Q: The target is a FimD/PapC C-terminal domain-containing protein from Klebsiella pneumoniae.

Target sequence: KLESLPVRANYAGNIGRRALIQLEMPGDKPVPYGSTVTIKNSANTQANIVSDEGMVYLSGLQDSGELLVLWGQRQDQRCNATYQLLPTQGSLTTSKAICR

Starting minibinder: SFDEEDIEIYIKLLKILKRMLDKLEEMLRRYEENGDDDDDDDDDEWRRKQIRLIKKQIEQIEEAIAEVEEKLAD

Folding the sequences together gives this model.
Amino acid sequence: KLESLPVRANYAGNIGRRALIQLEMPGDKPVPYGSTVTIKNSANTQANIVSDEGMVYLSGLQDSGELLVLWGQRQDQRCNATYQLLPTQGSLTTSKAICR
Amino acid sequence: SFDEEDIEIYIKLLKILKRMLDKLEEMLRRYEENGDDDDDDDDDEWRRKQIRLIKKQIEQIEEAIAEVEEKLAD
């Protein structure tokens, strides 16, 4: 018997883990404000926008994986990052990743 | 009393989320203001996509803020 039908639509967004990831490039350069981030090899194809200080909020993450970061169409306007999330009981965590 | 390290972690998360929300709302306002005067074909499609992404992220961050505030109230 159905108790609450809208709950299924909301739970589709909770399959993966969520994190605030701080993205830095080598030489302590921040990833540009407004860059887009996508999760490689993920069914979730939504791009996310980098805020200031290289900070981006991501959902649908696994315990580790790769991100593609773009701020232009040229080959020197992108970088790749590997993220690693600690085992945790919470639904939201923080991590740092080097984007090169 | 309840674990103070958990409270500090949630307070720090809340501060980060609220700062990101403020910055995304500022970015959204800039994109929407620039689109009002001139309607170029390619730039408008890209701008509309960015606006959709920013709005969706704002909703996601607002939900995260509400979740963290609920945990702090417990």

A: All structures here are predicted, and each change in binding reflects a model's score for the interface, not a measurement.

Q: The binder's I54, in helix 2, grazes target I49. What does I54T do?

A: The variant is inferior to the starting design by the score. Threonine keeps no steady contact, suggesting that even this light hydrophobic touch is useful.

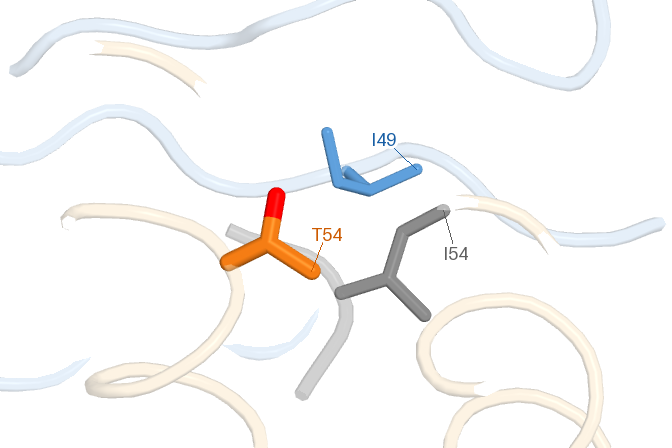
I54T beside target I49, with the old side chain gray, the new one orange and target residues blue. Dashes in these pictures mark polar contacts in a single prediction; some don't hold up in repeat predictions, and the text doesn't count them.

Q: Binder R19, in helix 1, forms salt bridges with target D52 and E53. How does R19A fare?

A: It comes out behind in the prediction. Alanine makes no lasting contact, and binder L53 leaves target I49. The likely cost is the lost charge pairing.

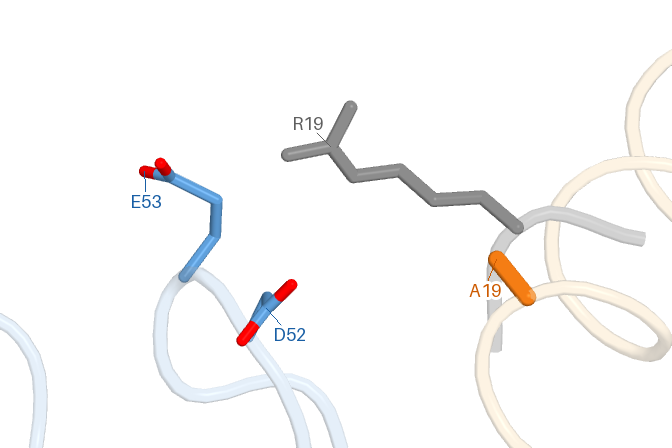
R19A with target D52 and E53.

Q: Binder Q57, in helix 2, rests on target N48 and hydrogen-bonds to the backbone of I49. What about Q57R?

A: It is inferior by the score. Arginine hydrogen-bonds to target N48, S59 and the Y57 backbone, but the pose shifts and binder L17 and M20 leave target L20. The longer side chain may not fit without displacing the binder.

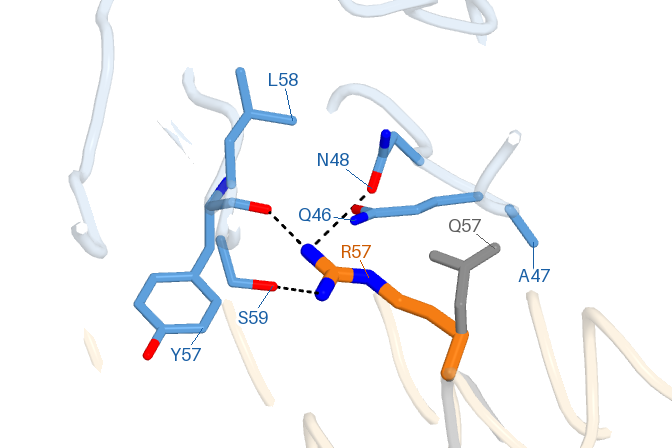
Q57R in superimposed binders, with target N48, Y57 and S59.

Q: Binder A64, in helix 2, sits against target Y57. And A64Y?

A: The prediction puts it far behind. Tyrosine touches target R18 and Y57, while binder L17 and M20 lose target L20 and binder R19 loses target E53. The bulky ring probably disturbs how helix 1 sits.

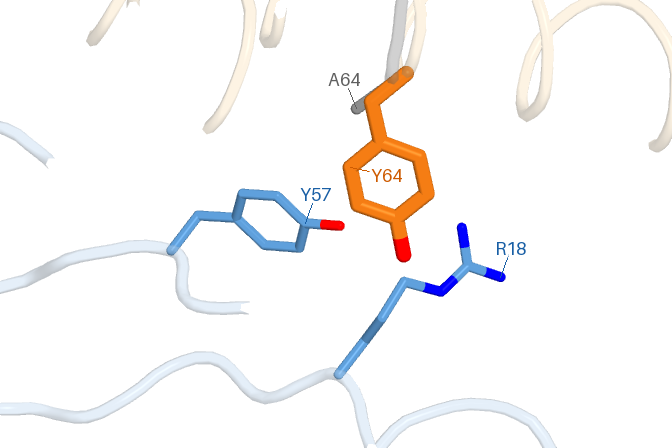
A64Y in superimposed binders, with target R18 and Y57.

Q: Binder Q60, in helix 2, also lies on target Y57. What happens with Q60D?

A: The score is about level. Aspartate still meets Y57, so a shorter polar side chain seems sufficient.

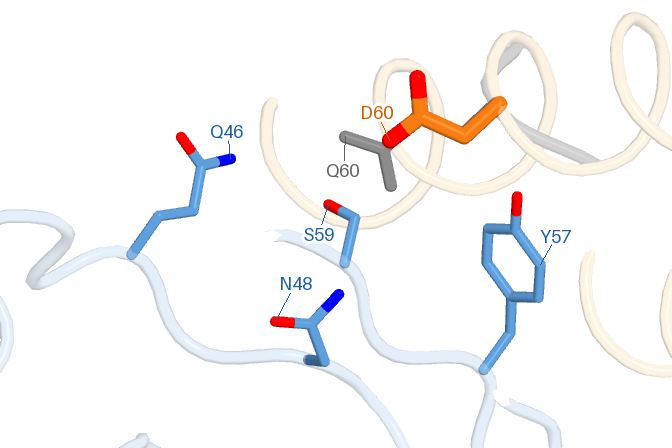
Q60D with target N48, Y57 and S59.

Q: What of K56V, where the helix 2 lysine leans on target Q46?

A: The prediction is essentially unchanged. Valine only brushes Q46, suggesting that this contact contributes little.

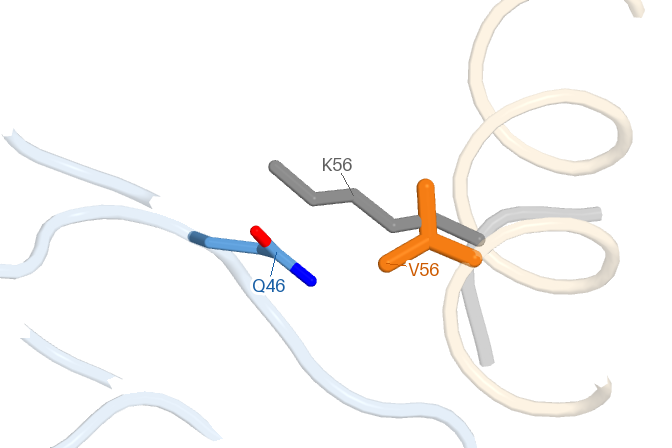
K56V beside target Q46.

Q: Binder L53, in helix 2, covers target A47 and I49. How does L53S compare?

A: It is inferior by the score, so the starting design remains the best so far. Serine hydrogen-bonds to the A47 backbone, which apparently cannot replace leucine's nonpolar packing.

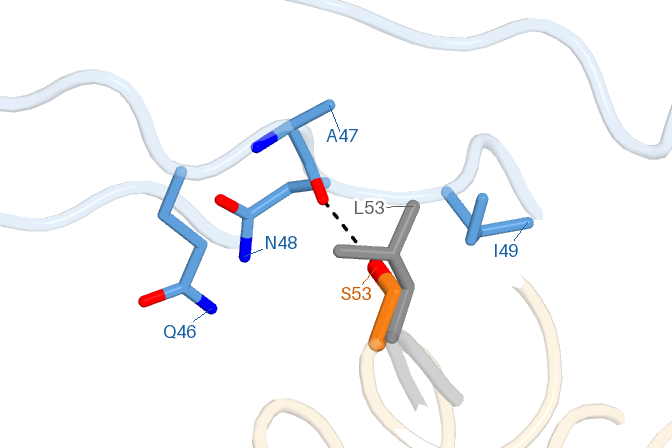
L53S with target A47 and I49.

Q: Binder M27, in helix 1, contacts target Y33, G34 and I49. What does M27L bring?

A: It comes out ahead in the prediction and becomes the best design so far. Leucine packs against Y33 and makes a backbone hydrogen bond with it. Binder M20 gains a backbone hydrogen bond with target S51, and binder L24 packs there too, although binder L17 and K56 lose their packing on target Y57 and Q46, respectively. The shorter side chain may let helix 1 settle more snugly.

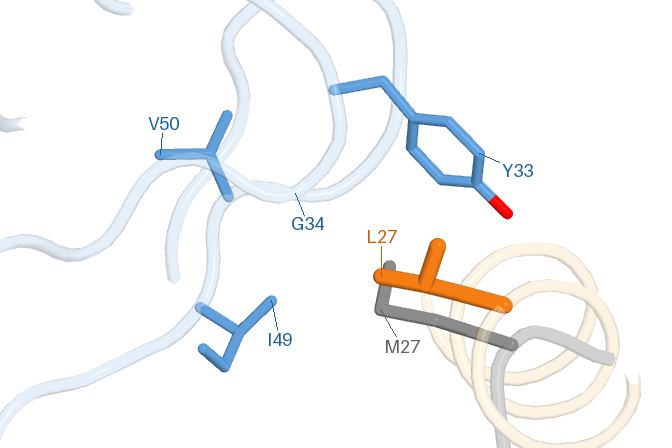
M27L with target Y33, G34 and I49.

Q: With M27L carried forward, what about Y10L, at a helix 1 position with no stable target contact?

A: It is on a par with the best design so far. Leucine makes no stable contact either, consistent with a position outside the interface.

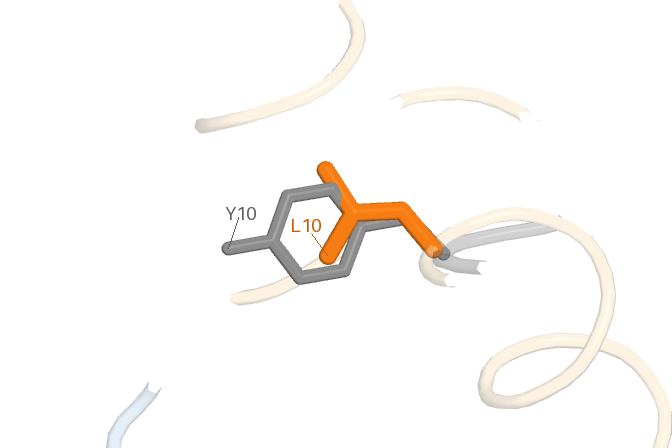
Y10L, with no target residue near enough to draw.

Q: Binder R19 now pairs with target D52. What does R19K do?

A: It falls behind in the prediction. Lysine pairs with target E53 instead, and binder M20 loses its backbone hydrogen bond with target S51. Since alanine also trails, the position seems to need arginine's reach and broad charged tip, beyond charge alone.

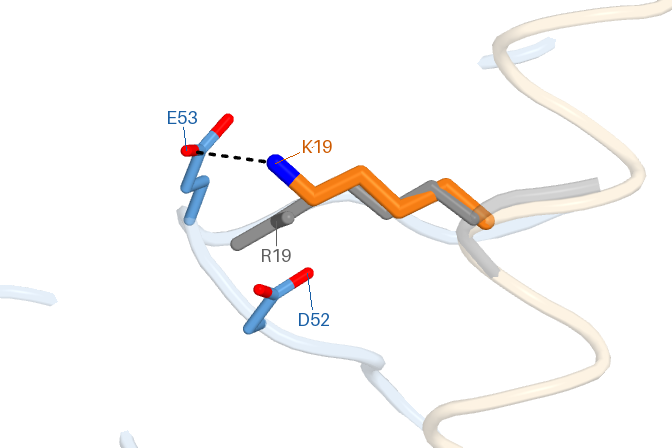
R19K with target D52 and E53.

Q: Binder Q57 now hydrogen-bonds to target N48 and the backbones of I49 and Y57. How does Q57R fare in this setting?

A: It is far inferior by the score, and the model cannot place the binder with confidence. Glutamine's amide both donates and accepts hydrogen bonds; arginine is larger and only donates, which may explain both results.

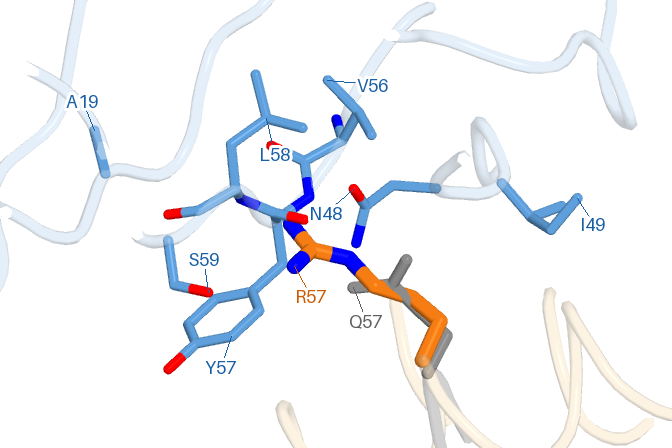
Q57R overlaid on the earlier pose, with target N48, I49 and Y57.

Q: Binder K56 now just skims target Q46. And K56E?

A: The score hardly moves. Glutamate lightly touches target Q46 and A47, and binder Q57 loses its hydrogen bond to target N48. With valine also tolerated, charge seems unimportant here.

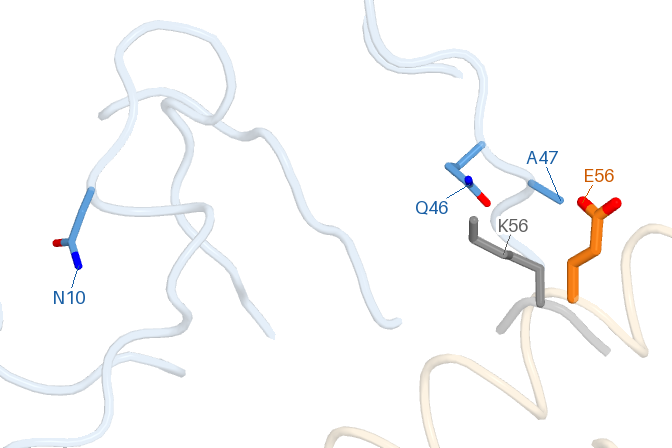
K56E with target Q46 and A47.

Q: Binder E26, in helix 1, brushes target Y33. What about E26D?

A: The two come out about even. Aspartate keeps both the charge and the faint contact, so little change is expected.

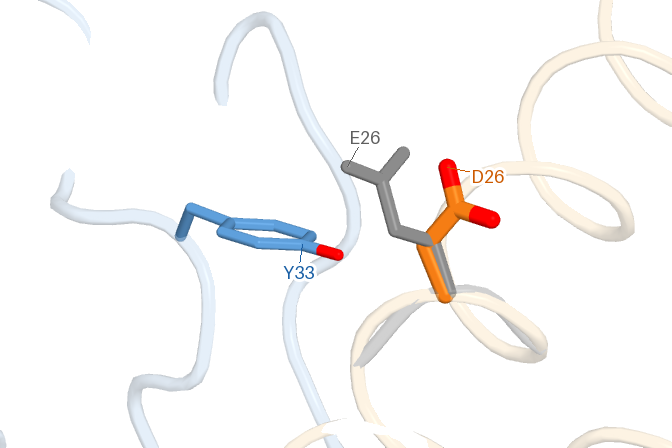
E26D beside target Y33.

Q: Binder Q60 still rests on target Y57. What happens with Q60V?

A: It is inferior by the score. Valine keeps that contact, but binder Q57 loses its hydrogen bonds to target N48 and the I49 backbone. As aspartate is tolerated, the trouble may be a nonpolar, beta-branched residue beside this polar network.

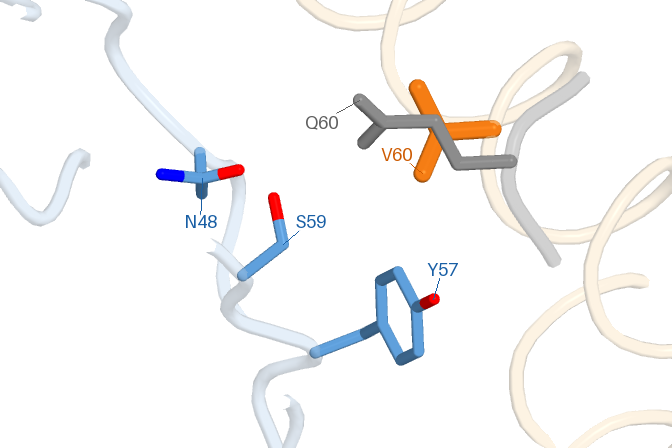
Q60V with target N48, Y57 and S59.

Q: Binder K23, in helix 1, lies against target D52 and makes a backbone hydrogen bond with Y33. How does K23H do?

A: It comes out far behind in the prediction. Histidine keeps those contacts and hydrogen-bonds to target S51, but binder M20 and L24 lose their newer links to S51, and binder L27 loses its hydrogen bond with Y33. A rigid, mostly neutral ring probably suits this spot less than a flexible, positive chain.

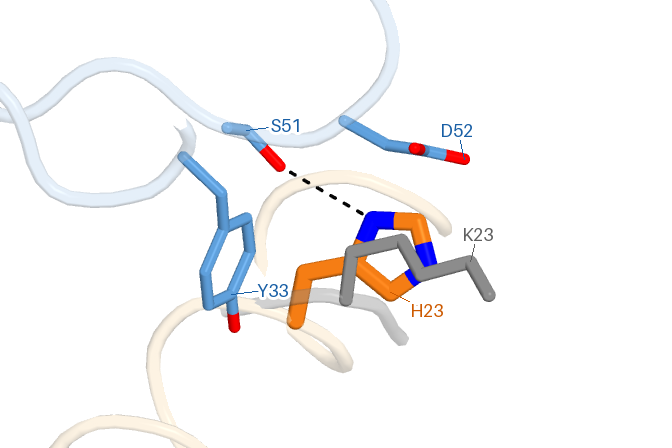
K23H with target Y33, S51 and D52.

Q: Binder L17, in helix 1, packs against target L20. What about L17D?

A: By the score it is far inferior, and no reliable pose emerges. Burying a charge against a hydrophobic side chain is probably too costly.

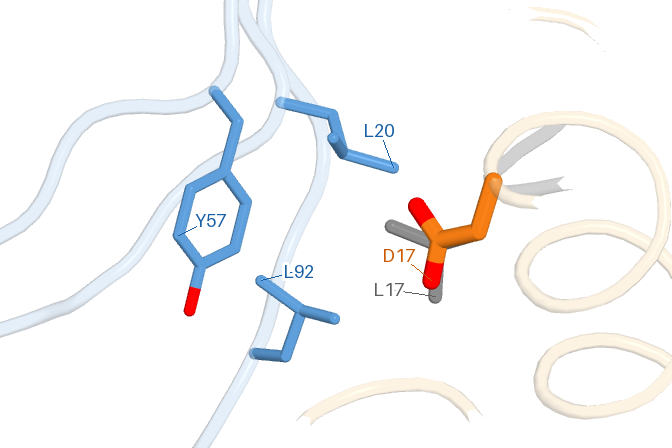
L17D overlaid on the earlier pose, with target L20, Y57 and L92.

Q: Binder N34, in helix 1, has no lasting target contact. And N34A?

A: The prediction stays about the same. Alanine also stays clear of the target, which likely explains the tie.

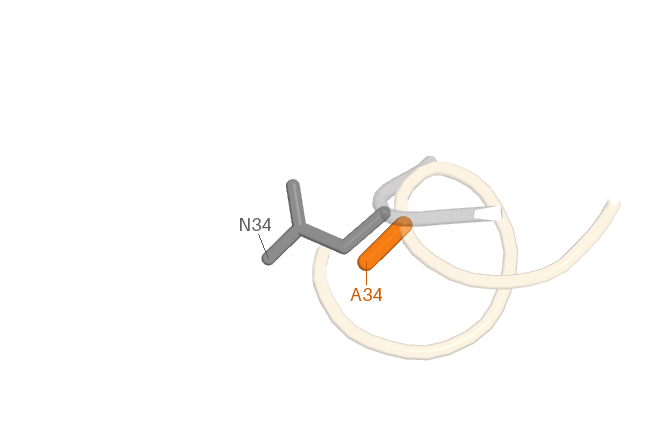
N34A, with no target residue within drawing range.

Q: Binder Q50, in helix 2, lightly touches target T36 and I49. What does Q50M do?

A: It is superior by the score and joins M27L in the best design so far. Methionine packs against T36, although binder L13 leaves target L92. Its flexible, nonpolar chain plausibly suits the threonine's methyl group better than an amide does.

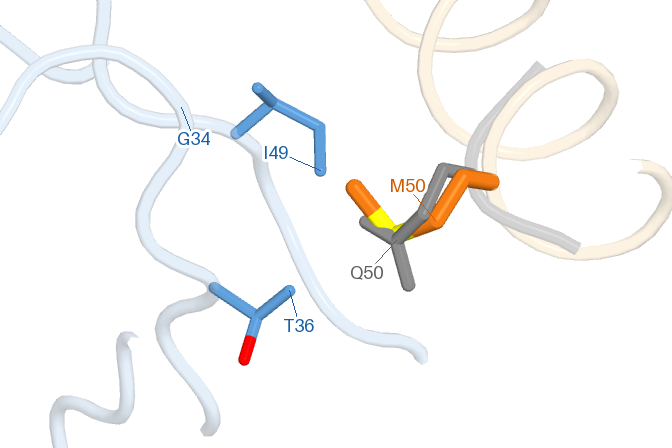
Q50M with target G34, T36 and I49.

Q: Binder I16, in helix 1, contacts target L20. How does I16M compare?

A: It comes out level and is not kept. Methionine touches target L20, M55 and T94, and the contacts do not explain why that brings no gain.

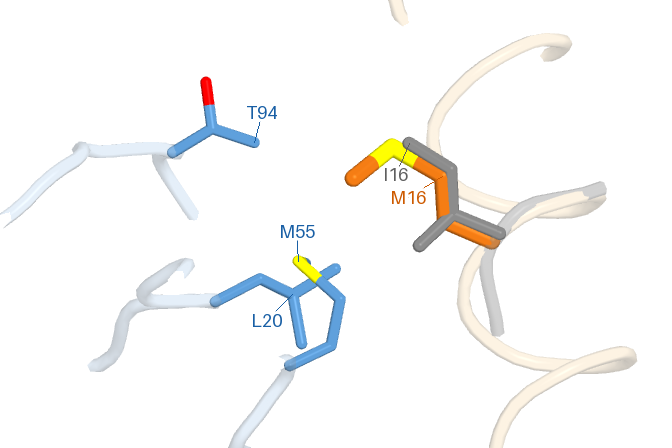
I16M with target L20, M55 and T94.

Q: Which design is best overall, and what does this target want?

A: M27L/Q50M comes out far ahead of the start, with a confidently predicted interface.

Final sequence: SFDEEDIEIYIKLLKILKRMLDKLEELLRRYEENGDDDDDDDDDEWRRKMIRLIKKQIEQIEEAIAEVEEKLAD

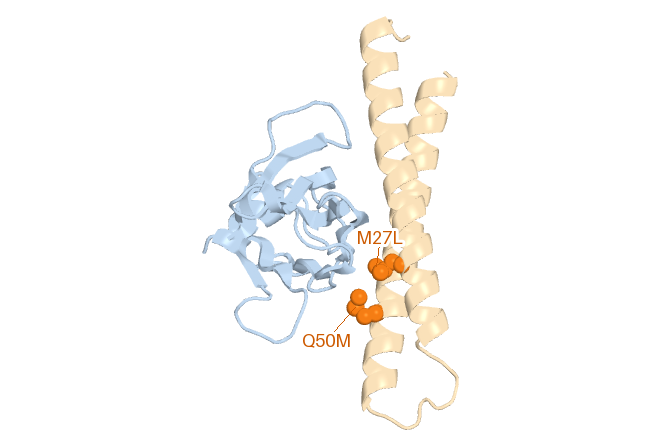
The final complex, with the target pale blue, the binder pale orange and the substituted side chains as orange spheres.

A: The predictions favor hydrophobic side chains over the target's strands: binder I16 and L17 on target L20, binder L24, L53 and I54 on target I49, and binder M50 on target T36. Binder M20 and I61, though never varied, both pack on target Y57, and leucine is preferred at binder position 27, beside target Y33.

The favored polar residues are specific: binder R19 and K23 by target D52, and binder Q57 bonding to the target backbone at I49 and Y57. Binder position 60 does better polar and position 64 small, while 10, 26, 34 and 56 tolerate the substitutions tried. The predictions argue against charged or small polar residues in the hydrophobic patches, rings at 23 or 64, and arginine at 57, even when these add contacts of their own.